# Side-chain changes in a minibinder against the ferric uptake regulation protein

The target, bacterial ferric uptake regulation protein: MHISKKDIDQRMAHFEQACRKAGAKLTHQRIEIFREVAQTGDHPDAESVYQGVRKRIPTISLDTVYRTLWWLKDMGLITMLGPTRERARFDANLDHHHHFVCKQCGLTQDFYSEEFNSIKPPASLKSIGKAETIQVEAIGLCKQCAST

The starting minibinder, 68 residues long: VSSSSSEMSRRVLEVMRKYARELREARARGDREAAEELESMLLGMYSDFSNRNPELKREMRRILREVI

Co-folded model of the target and the binder:
């Protein structure tokens, strides 16, 4: 998935401001790890982030990458996608959006819907708790998998 | 080739052993917040990497059993 340079710049600016608000140091390692997640809509896993950052910082350790990803999640700068028992994927797109997942090839792609953003929690949730957000995941076959 | 896959497994285990040591130290000094974070990171690493191969999965389980 292609992310425009303008969108990447906006994500990097938000990252920098969030670090200033939290009193966190903007190190080169933190910047490049966040950029690896922010520059793509492909939802990379921890190994993909590590290998990608190594192209620019060959001496970076897996420990540094993993701690930084966890820290970014705790700060709300990225989210972790997928069930707890499955390989985590990371997403730096904080705009209200939803995901399409191809059940055959695993393609995961952002989509935007004002209709889905305005879905109200159904009454059946009242006995469980107060829902603060609702996210939609559309599961099916992508165009390539459907045309075979 | 083999160095890429084998090297990643080695790096994962090295990091997990480091986190296990830090977890023991955090518990010894009573730092509950650090301990909870390290427990979560260890479980997350297992979820992220254990399916790479059976040898790695077995070694990761051994490390987790020692501290969780």
């Amino acid at each position: 998935m292609h992310i425009s340079k303008k969108d990447i710049d906006q994500r990097m600016a938000h990252f920098e401001q969030a670090c200033r608000k939290a009193g966190a140091k903007l190190t080169h390692q933190r910047i490049e790890i966040f950029r690896e997640v922010a520059q793509t809509g492909d939802h990379p896993d921890a190994e993909s982030v590590y290998q990608g950052v190594r192209k620019r910082i060959p001496t970076i350790s897996l420990d540094t990458v993993y701690r930084t990803l966890w820290w970014l999640k705790d700060m709300g700068l990225i989210t972790m996608l997928g069930p707890t028992r499955e390989r985590a994927r990371f997403d730096a797109n904080l705009d209200h959006h939803h995901h399409f997942v191809c059940k055959q090839c695993g393609l995961t792609q952002d989509f935007y819907s004002e209709e889905f953003n305005s879905i109200k929690p159904p009454a059946s949730l009242k006995s469980i708790g107060k829902a603060e957000t609702i996210q939609v995941e559309a599961i099916g076959l992508c165009k390539q998998c459907a045309s075979t | 080739v083999s160095s890429s896959s084998s090297e990643m497994s080695r790096r994962v285990l090295e990091v997990m052993r480091k986190y296990a040591r830090e977890l023991r130290e955090a518990r010894a000094r009573g730092d509950r917040e650090a301990a909870e974070e390290l427990e979560s990171m260890l479980l997350g690493m297992y979820s992220d990497f254990s399916n790479r191969n059976p040898e790695l999965k077995r070694e990761m389980r051994r490390i987790l059993r020692e501290v969780i």

The site was mostly helical. Target residues Y50, L62, Y66 and W70 offered nonpolar surface, with the charged E47, D63, R67 and D74 among and around them, and a loop from T84 to A88 alongside. The binder's first helix ran past target Y50, L62, D63 and R67, while its second lay against target W70, Y66 and the loop. All structures and binding outcomes here were computed, and none has been checked by experiment.

## E37M and S47A

The mutant combining E37M and S47A, both in the second helix, was predicted to bind more tightly than the starting design. Binder E37 had sat near the like charge of target D74, whereas methionine rested against target W70. Binder S47 had hydrogen-bonded to the backbone of target T84 and E86, and alanine simply leaned on E86. Binder Y19 and S40 gained hydrogen bonds to the target's D63 backbone and W70, respectively, while the binder backbone at G44 and M45 lost its bonds to target Y66. Relief of charge repulsion plausibly helped, although neither change was tested alone. Both were carried forward.

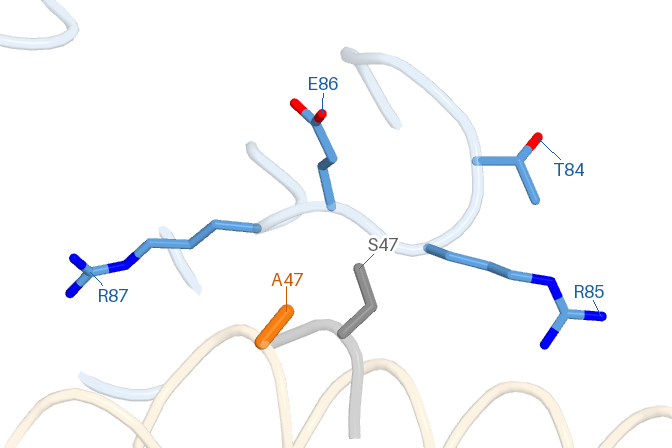
The S47A change, with the old side chain in gray, the new one in orange, and target T84, R85, E86 and R87 in blue. Here and below, any dashes link polar atoms that lie close in one sampled model; some don't hold up in repeat predictions, and the text doesn't count them.

## M8I and V15S

With M8I and V15S in the first helix, predicted binding fell far below that of the best design so far. Binder M8 had lain against target Y50, and V15 against target L62 and D63. The mutant could not be placed reliably on the target, so its contacts are unknown. A shorter, branched isoleucine and a small, polar serine may have covered this surface poorly.

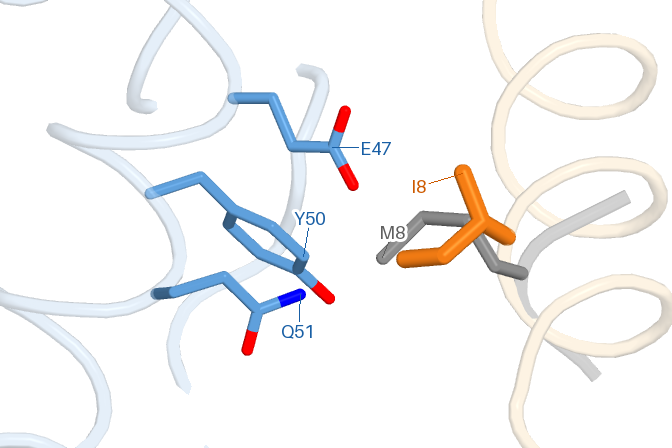
The M8I change, shown with target E47, Y50 and Q51.

## M37W

Predicted binding was essentially unchanged by M37W. Where methionine had touched target W70, tryptophan spread across W70, W71 and D74, and binder S40 traded its hydrogen bond to W70 for simple contact. Covering more of this edge of the site apparently brought no net benefit, and methionine stayed.

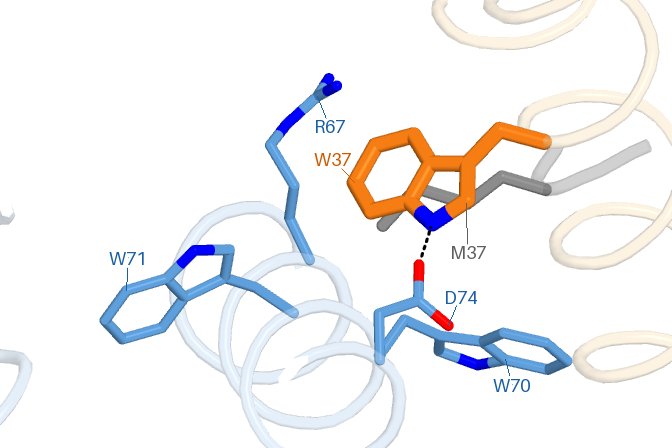
The M37W change, shown with target R67, W70, W71 and D74.

## M8R

M8R was computed to be strongly unfavorable. Methionine had rested on target Y50, but arginine found no lasting partner, and neighboring binder R11 also lost its hydrogen bond to Y50. A charged group seems a poor substitute for a nonpolar chain against that ring, particularly a helical turn from another arginine.

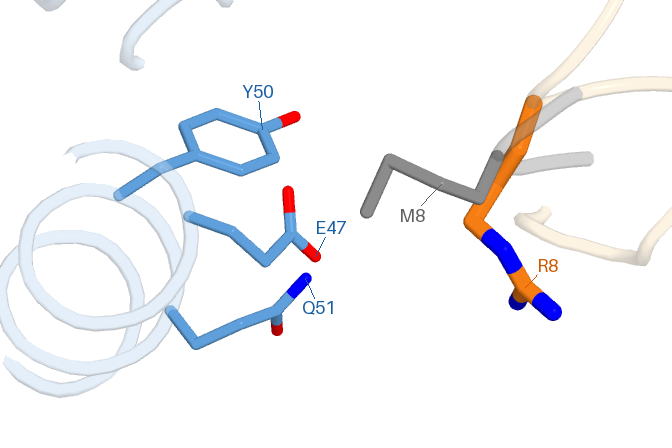
The M8R change, shown with target E47, Y50 and Q51.

## F49L

The F49L mutant came out far behind in the prediction. From the second helix, phenylalanine had reached target E47, L62 and Y66, while leucine only grazed Y66. Binder R52 gained a salt bridge to target D45, but binder M37 came away from target W70. Since leucine is also hydrophobic, the ring's size and flat shape were probably what mattered.

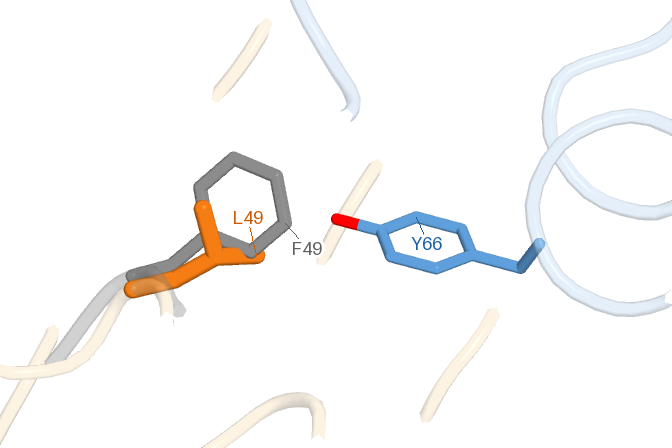
The F49L change beside target Y66, with the old binder laid onto the new pose.

## E22Y

Predicted binding was sharply reduced by E22Y. The glutamate, on the binder's first helix, had formed a salt bridge with target R67, and the tyrosine mutant had no dependable bound arrangement. This single change suggests that the charge pair was important, although the bulk of the ring may also have been hard to accommodate.

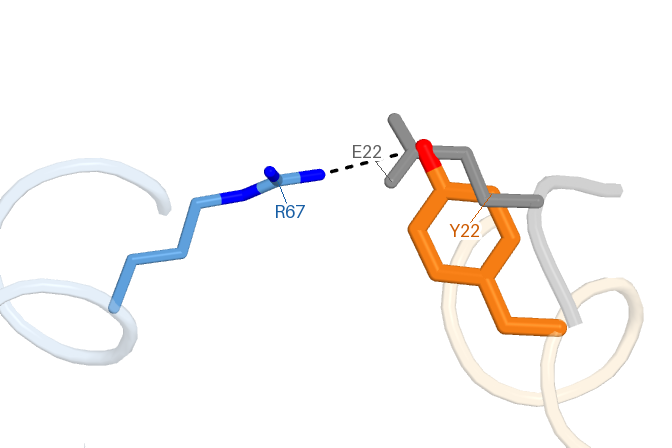
The E22Y change, shown with target R67.

## Y19S and F49L

Together, Y19S and F49L gave a mutant predicted to bind much more weakly. Binder Y19 had hydrogen-bonded to target D63 and lain across D63, Y66 and R67, whereas serine offered only a hydrogen bond to R67. Binder L49 again made just glancing contact with target Y66. Two aromatic rings had left the middle of the interface, but F49L was already very costly alone, so the serine's share is uncertain.

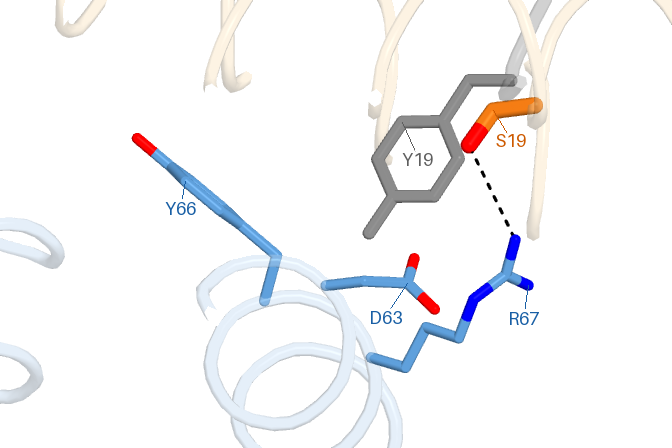
The Y19S change, shown with target D63, Y66 and R67.

## V12Q

V12Q, in the first helix, fell far behind in the prediction. Valine had only brushed target L62, and glutamine actually made fuller contact with it. Elsewhere, however, binder D48 lost its hydrogen bond to target Y66, and binder M37 left target W70. A polar amide against a leucine may have gone without hydrogen-bond partners and disturbed the seating of the helices.

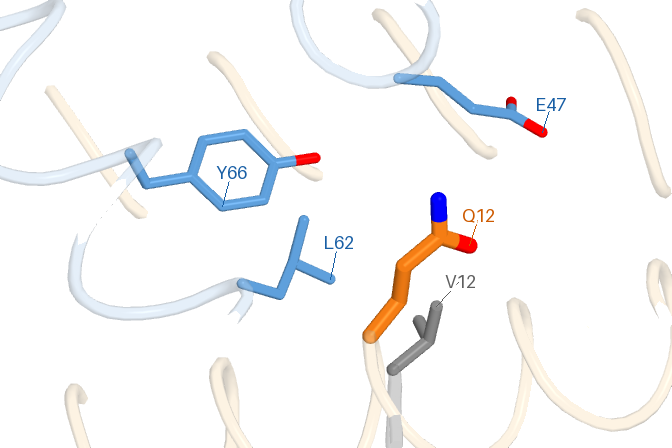
The V12Q change, shown with target E47, L62 and Y66.

## V15I and K18F

The pairing of V15I with K18F was computed to be highly unfavorable. Binder V15 had fitted against target L62 and D63, and binder K18 had formed a salt bridge with D63. No trustworthy pose emerged for the mutant. Loss of the charge pair or crowding by the larger side chains could each have been responsible.

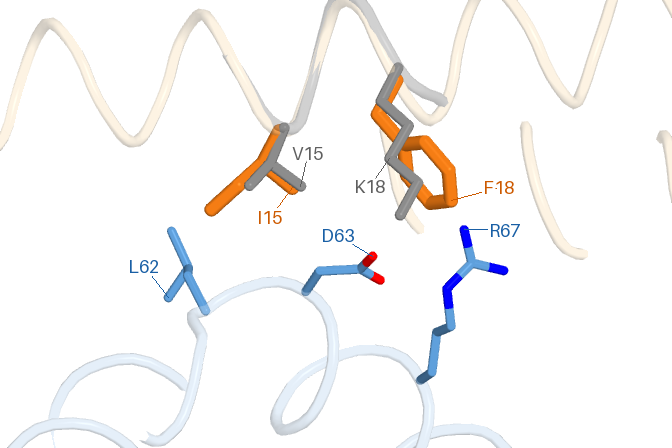
The V15I and K18F mutant laid onto the earlier design's pose, with target L62, D63 and R67.

## L43S and F49P

Introducing L43S and F49P greatly reduced predicted binding. Binder position 43 had no persistent target contact with either side chain. Proline at 49 met target R87 and A88 instead of E47, L62 and Y66, and the salt bridge from binder R52 to target E47 disappeared, as did the contact of binder M37 with target W70. Proline may have distorted the second helix besides removing the ring, and serine may have weakened the binder's own fold.

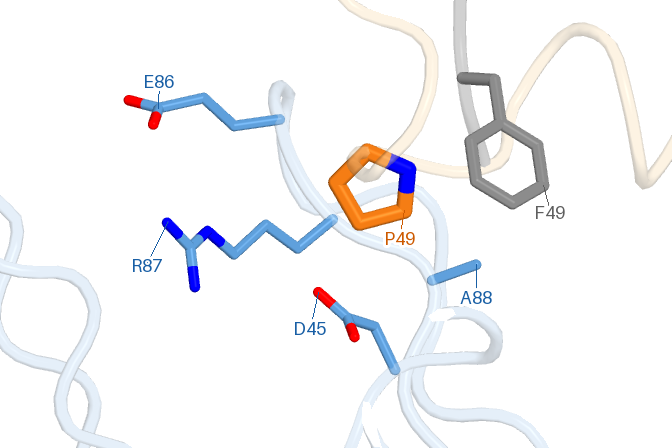
The F49P change near target D45, E86, R87 and A88, with the old binder laid onto the new pose.

## M45G and F49Y

The mutant carrying M45G and F49Y was predicted to bind more weakly. Binder M45 had covered target L62 and Y66, while glycine scarcely reached Y66. Tyrosine kept the phenylalanine's contacts and added a hydrogen bond to target E47. That makes glycine, which removes packing and tends to destabilize helices, the likelier cause, though the changes were not separated.

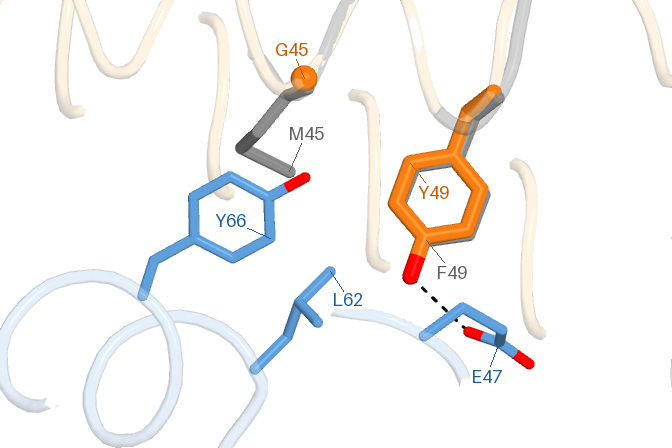
The F49Y and M45G changes, shown with target E47, L62 and Y66.

## V12F and E22A

Predicted binding dropped steeply with V12F and E22A, and the mutant's position on the target was left uncertain. Alanine could not replace the salt bridge from binder E22 to target R67, which fits the E22Y result. Phenylalanine may also have been too large for the space where binder V12 had lightly touched target L62.

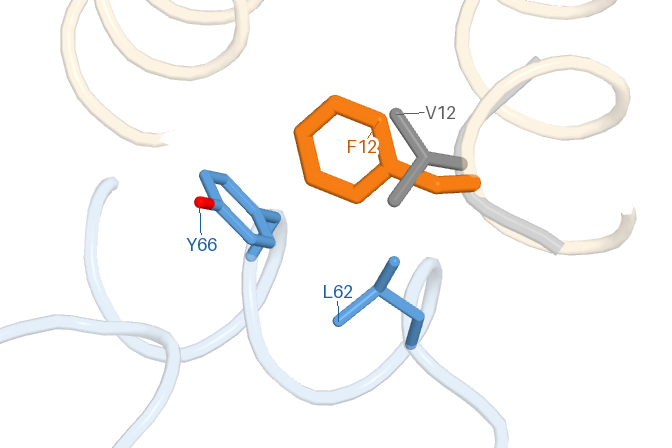
The V12F change near target L62 and Y66, with the mutant laid onto the earlier design's pose.

## R11Y and R52K

R11Y with R52K came out behind in the prediction. Binder R11 had hydrogen-bonded to target Y50 while lying near the like charge of target R54. Tyrosine instead met target L62 and bonded to its backbone. In the loop after the binder's second helix, K52 kept the salt bridge to target E47 and was no longer close to target R87. Less repulsion might have been expected to help, so the contacts do not readily explain the loss.

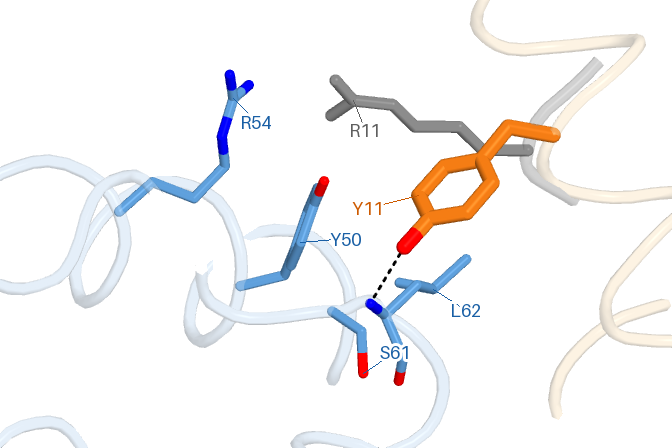
The R11Y change, shown with target Y50, R54, S61 and L62.

## D48E and F49Y

The adjacent changes D48E and F49Y were computed to be very unfavorable. Binder D48 had made a hydrogen bond to target Y66 and a salt bridge to target R87, next to the packing of binder F49. The mutant yielded no reliable model of the complex. Tyrosine had preserved the ring's contacts when paired with M45G, so suspicion falls on the longer acid or on the combination.

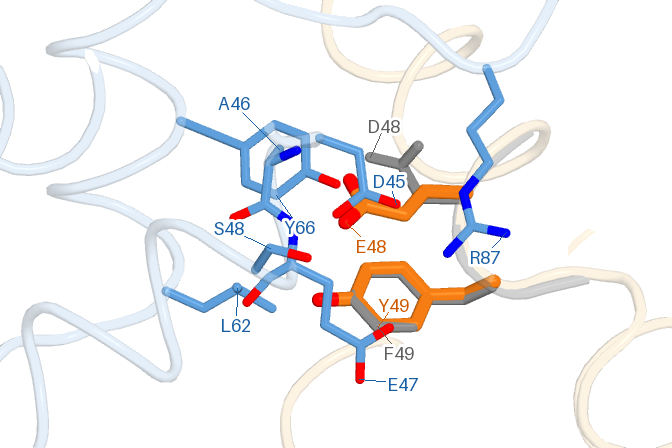
The D48E and F49Y mutant laid onto the earlier design's pose, with target D45, A46, E47, S48, L62, Y66 and R87.

## R11K and M37R

R11K and M37R left predicted binding about where it was. Binder K11 only skimmed target Y50 and L62, and binder R37 made slight contact with target D74. Meanwhile, the binder backbone at G44 and M45 regained its hydrogen bonds to target Y66. Both positions appear fairly tolerant, unless opposing effects cancelled. Neither change was kept.

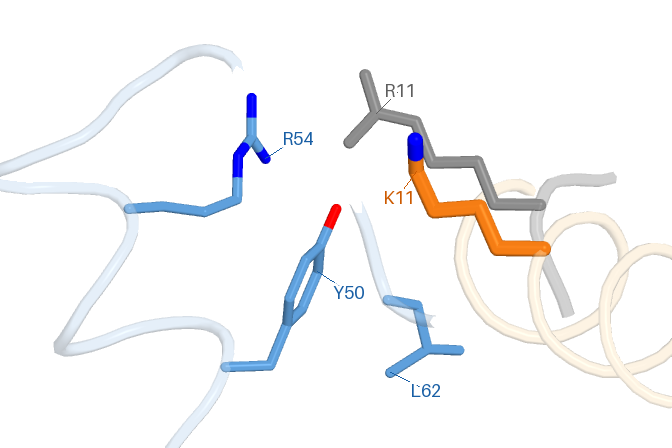
The R11K change, shown with target Y50, R54 and L62.

## Y19W

Predicted binding was improved by Y19W. Like tyrosine, tryptophan hydrogen-bonded to target D63 and lay against D63 and Y66, though it gave up the bond to the D63 backbone and the contact with target R67. Binder D48 gained a backbone hydrogen bond with target R87, while binder F49 lost contact with target Y66. The broader indole may have filled the space beside Y66 better while still offering a donor to the aspartate. This mutant became the best design so far.

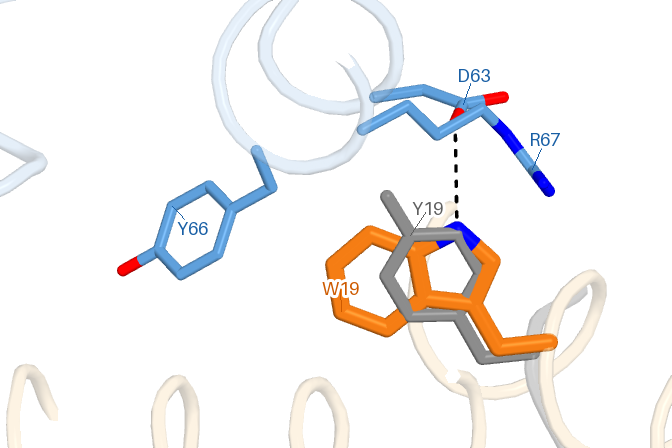
The Y19W change, shown with target D63, Y66 and R67.

## S40E and D48E

Added to the W19 design, S40E and D48E reduced predicted binding. Binder E40 kept the serine's hydrogen bond to target W70 and gained a salt bridge to target K73. Binder E48, however, lost the aspartate's bonds to target Y66 and R87, bonding instead to the backbone of target E47, close to the negative charges of target D45 and E47. The extra methylene seems to have carried the carboxylate into an acidic patch, perhaps outweighing the new salt bridge.

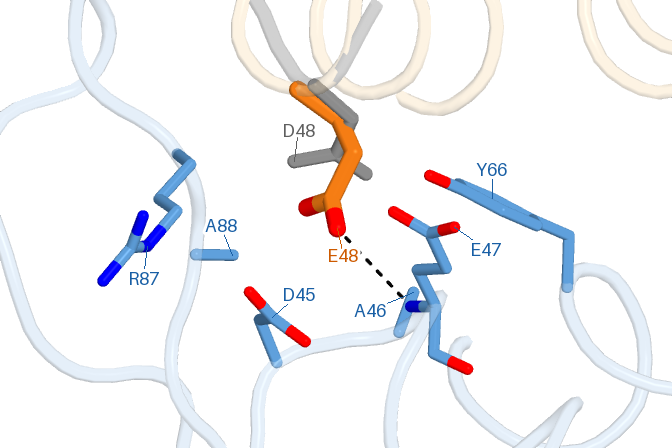
The D48E change, shown with target D45, A46, E47, Y66, R87 and A88.

## M8L and D48E

The M8L and D48E mutant was predicted to bind more weakly than the best design so far. Leucine retained the methionine's contact with target Y50 and also reached target E47. Binder E48 again sat near target D45 and E47, touching target R87 but lacking the former bonds to it and to Y66. The recurring pattern points toward D48E, although that change was never made alone.

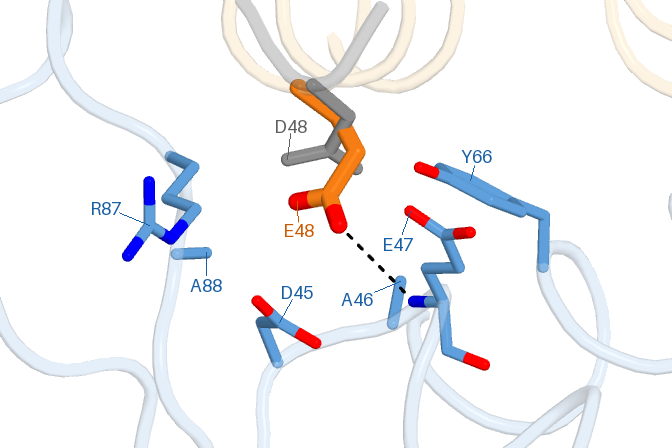
The D48E change in this mutant, with target D45, A46, E47, Y66, R87 and A88.

## M37V and M45W

M37V with M45W finished far behind in the prediction. In the best design so far, binder M37 lay against target R67, W70 and W71, and binder M45 against target L62 and Y66. The mutant could not be positioned with any certainty. Because position 37 had accepted quite different side chains, crowding by tryptophan at 45 is the more plausible cause, though valine's short reach and low helix propensity may have contributed.

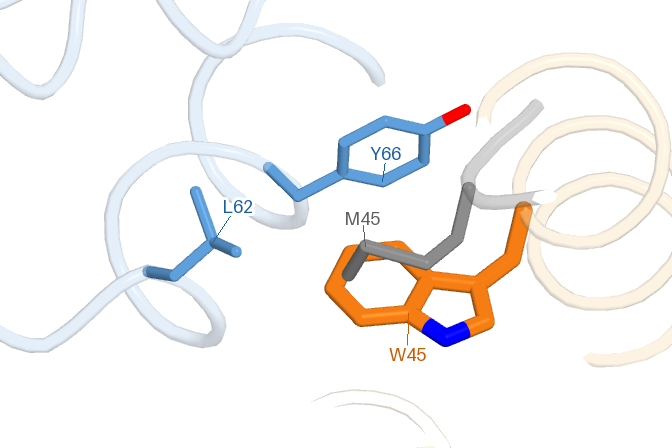
The M45W change, shown with target L62 and Y66.

## The final design and what the target favors

The best design overall carried E37M, S47A and Y19W: VSSSSSEMSRRVLEVMRKWARELREARARGDREAAEMLESMLLGMYADFSNRNPELKREMRRILREVI

It was predicted to bind much more tightly than the starting design, and its interface was modelled with confidence.

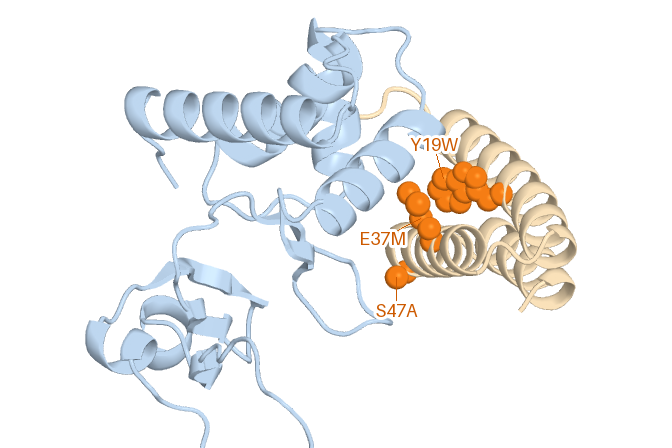
The whole final complex, with the target in pale blue, the binder in pale orange, and the side chains that differ from the start as orange spheres.

The predictions favor a closely fitted, largely nonpolar center over target L62, D63 and Y66. At binder position 19 they prefer a large aromatic that can donate a hydrogen bond to target D63, with tryptophan ahead of tyrosine. Around it they favor phenylalanine at 49, methionine at 45 and small hydrophobic residues at 12 and 15, with a nonpolar chain at 8 against target Y50. The evidence for positions 15 and 45 comes only from paired changes, and binder M41, which lay across target Y66, R67 and W70, was never varied.

Around that center, the favored designs matched the target's charges, pairing binder E22 with target R67, binder K18 with target D63, binder R52 with target E47, and the short acid of binder D48 with target R87. Binder position 37 appears permissive once the acid near target D74 is gone, and alanine sufficed at binder position 47. The predictions argue against putting arginine at 8 or glutamine at 12, removing the acid at 22 or shrinking the ring at 49. Less directly, they also disfavor lengthening the acid at 48 and placing glycine or proline in the second helix.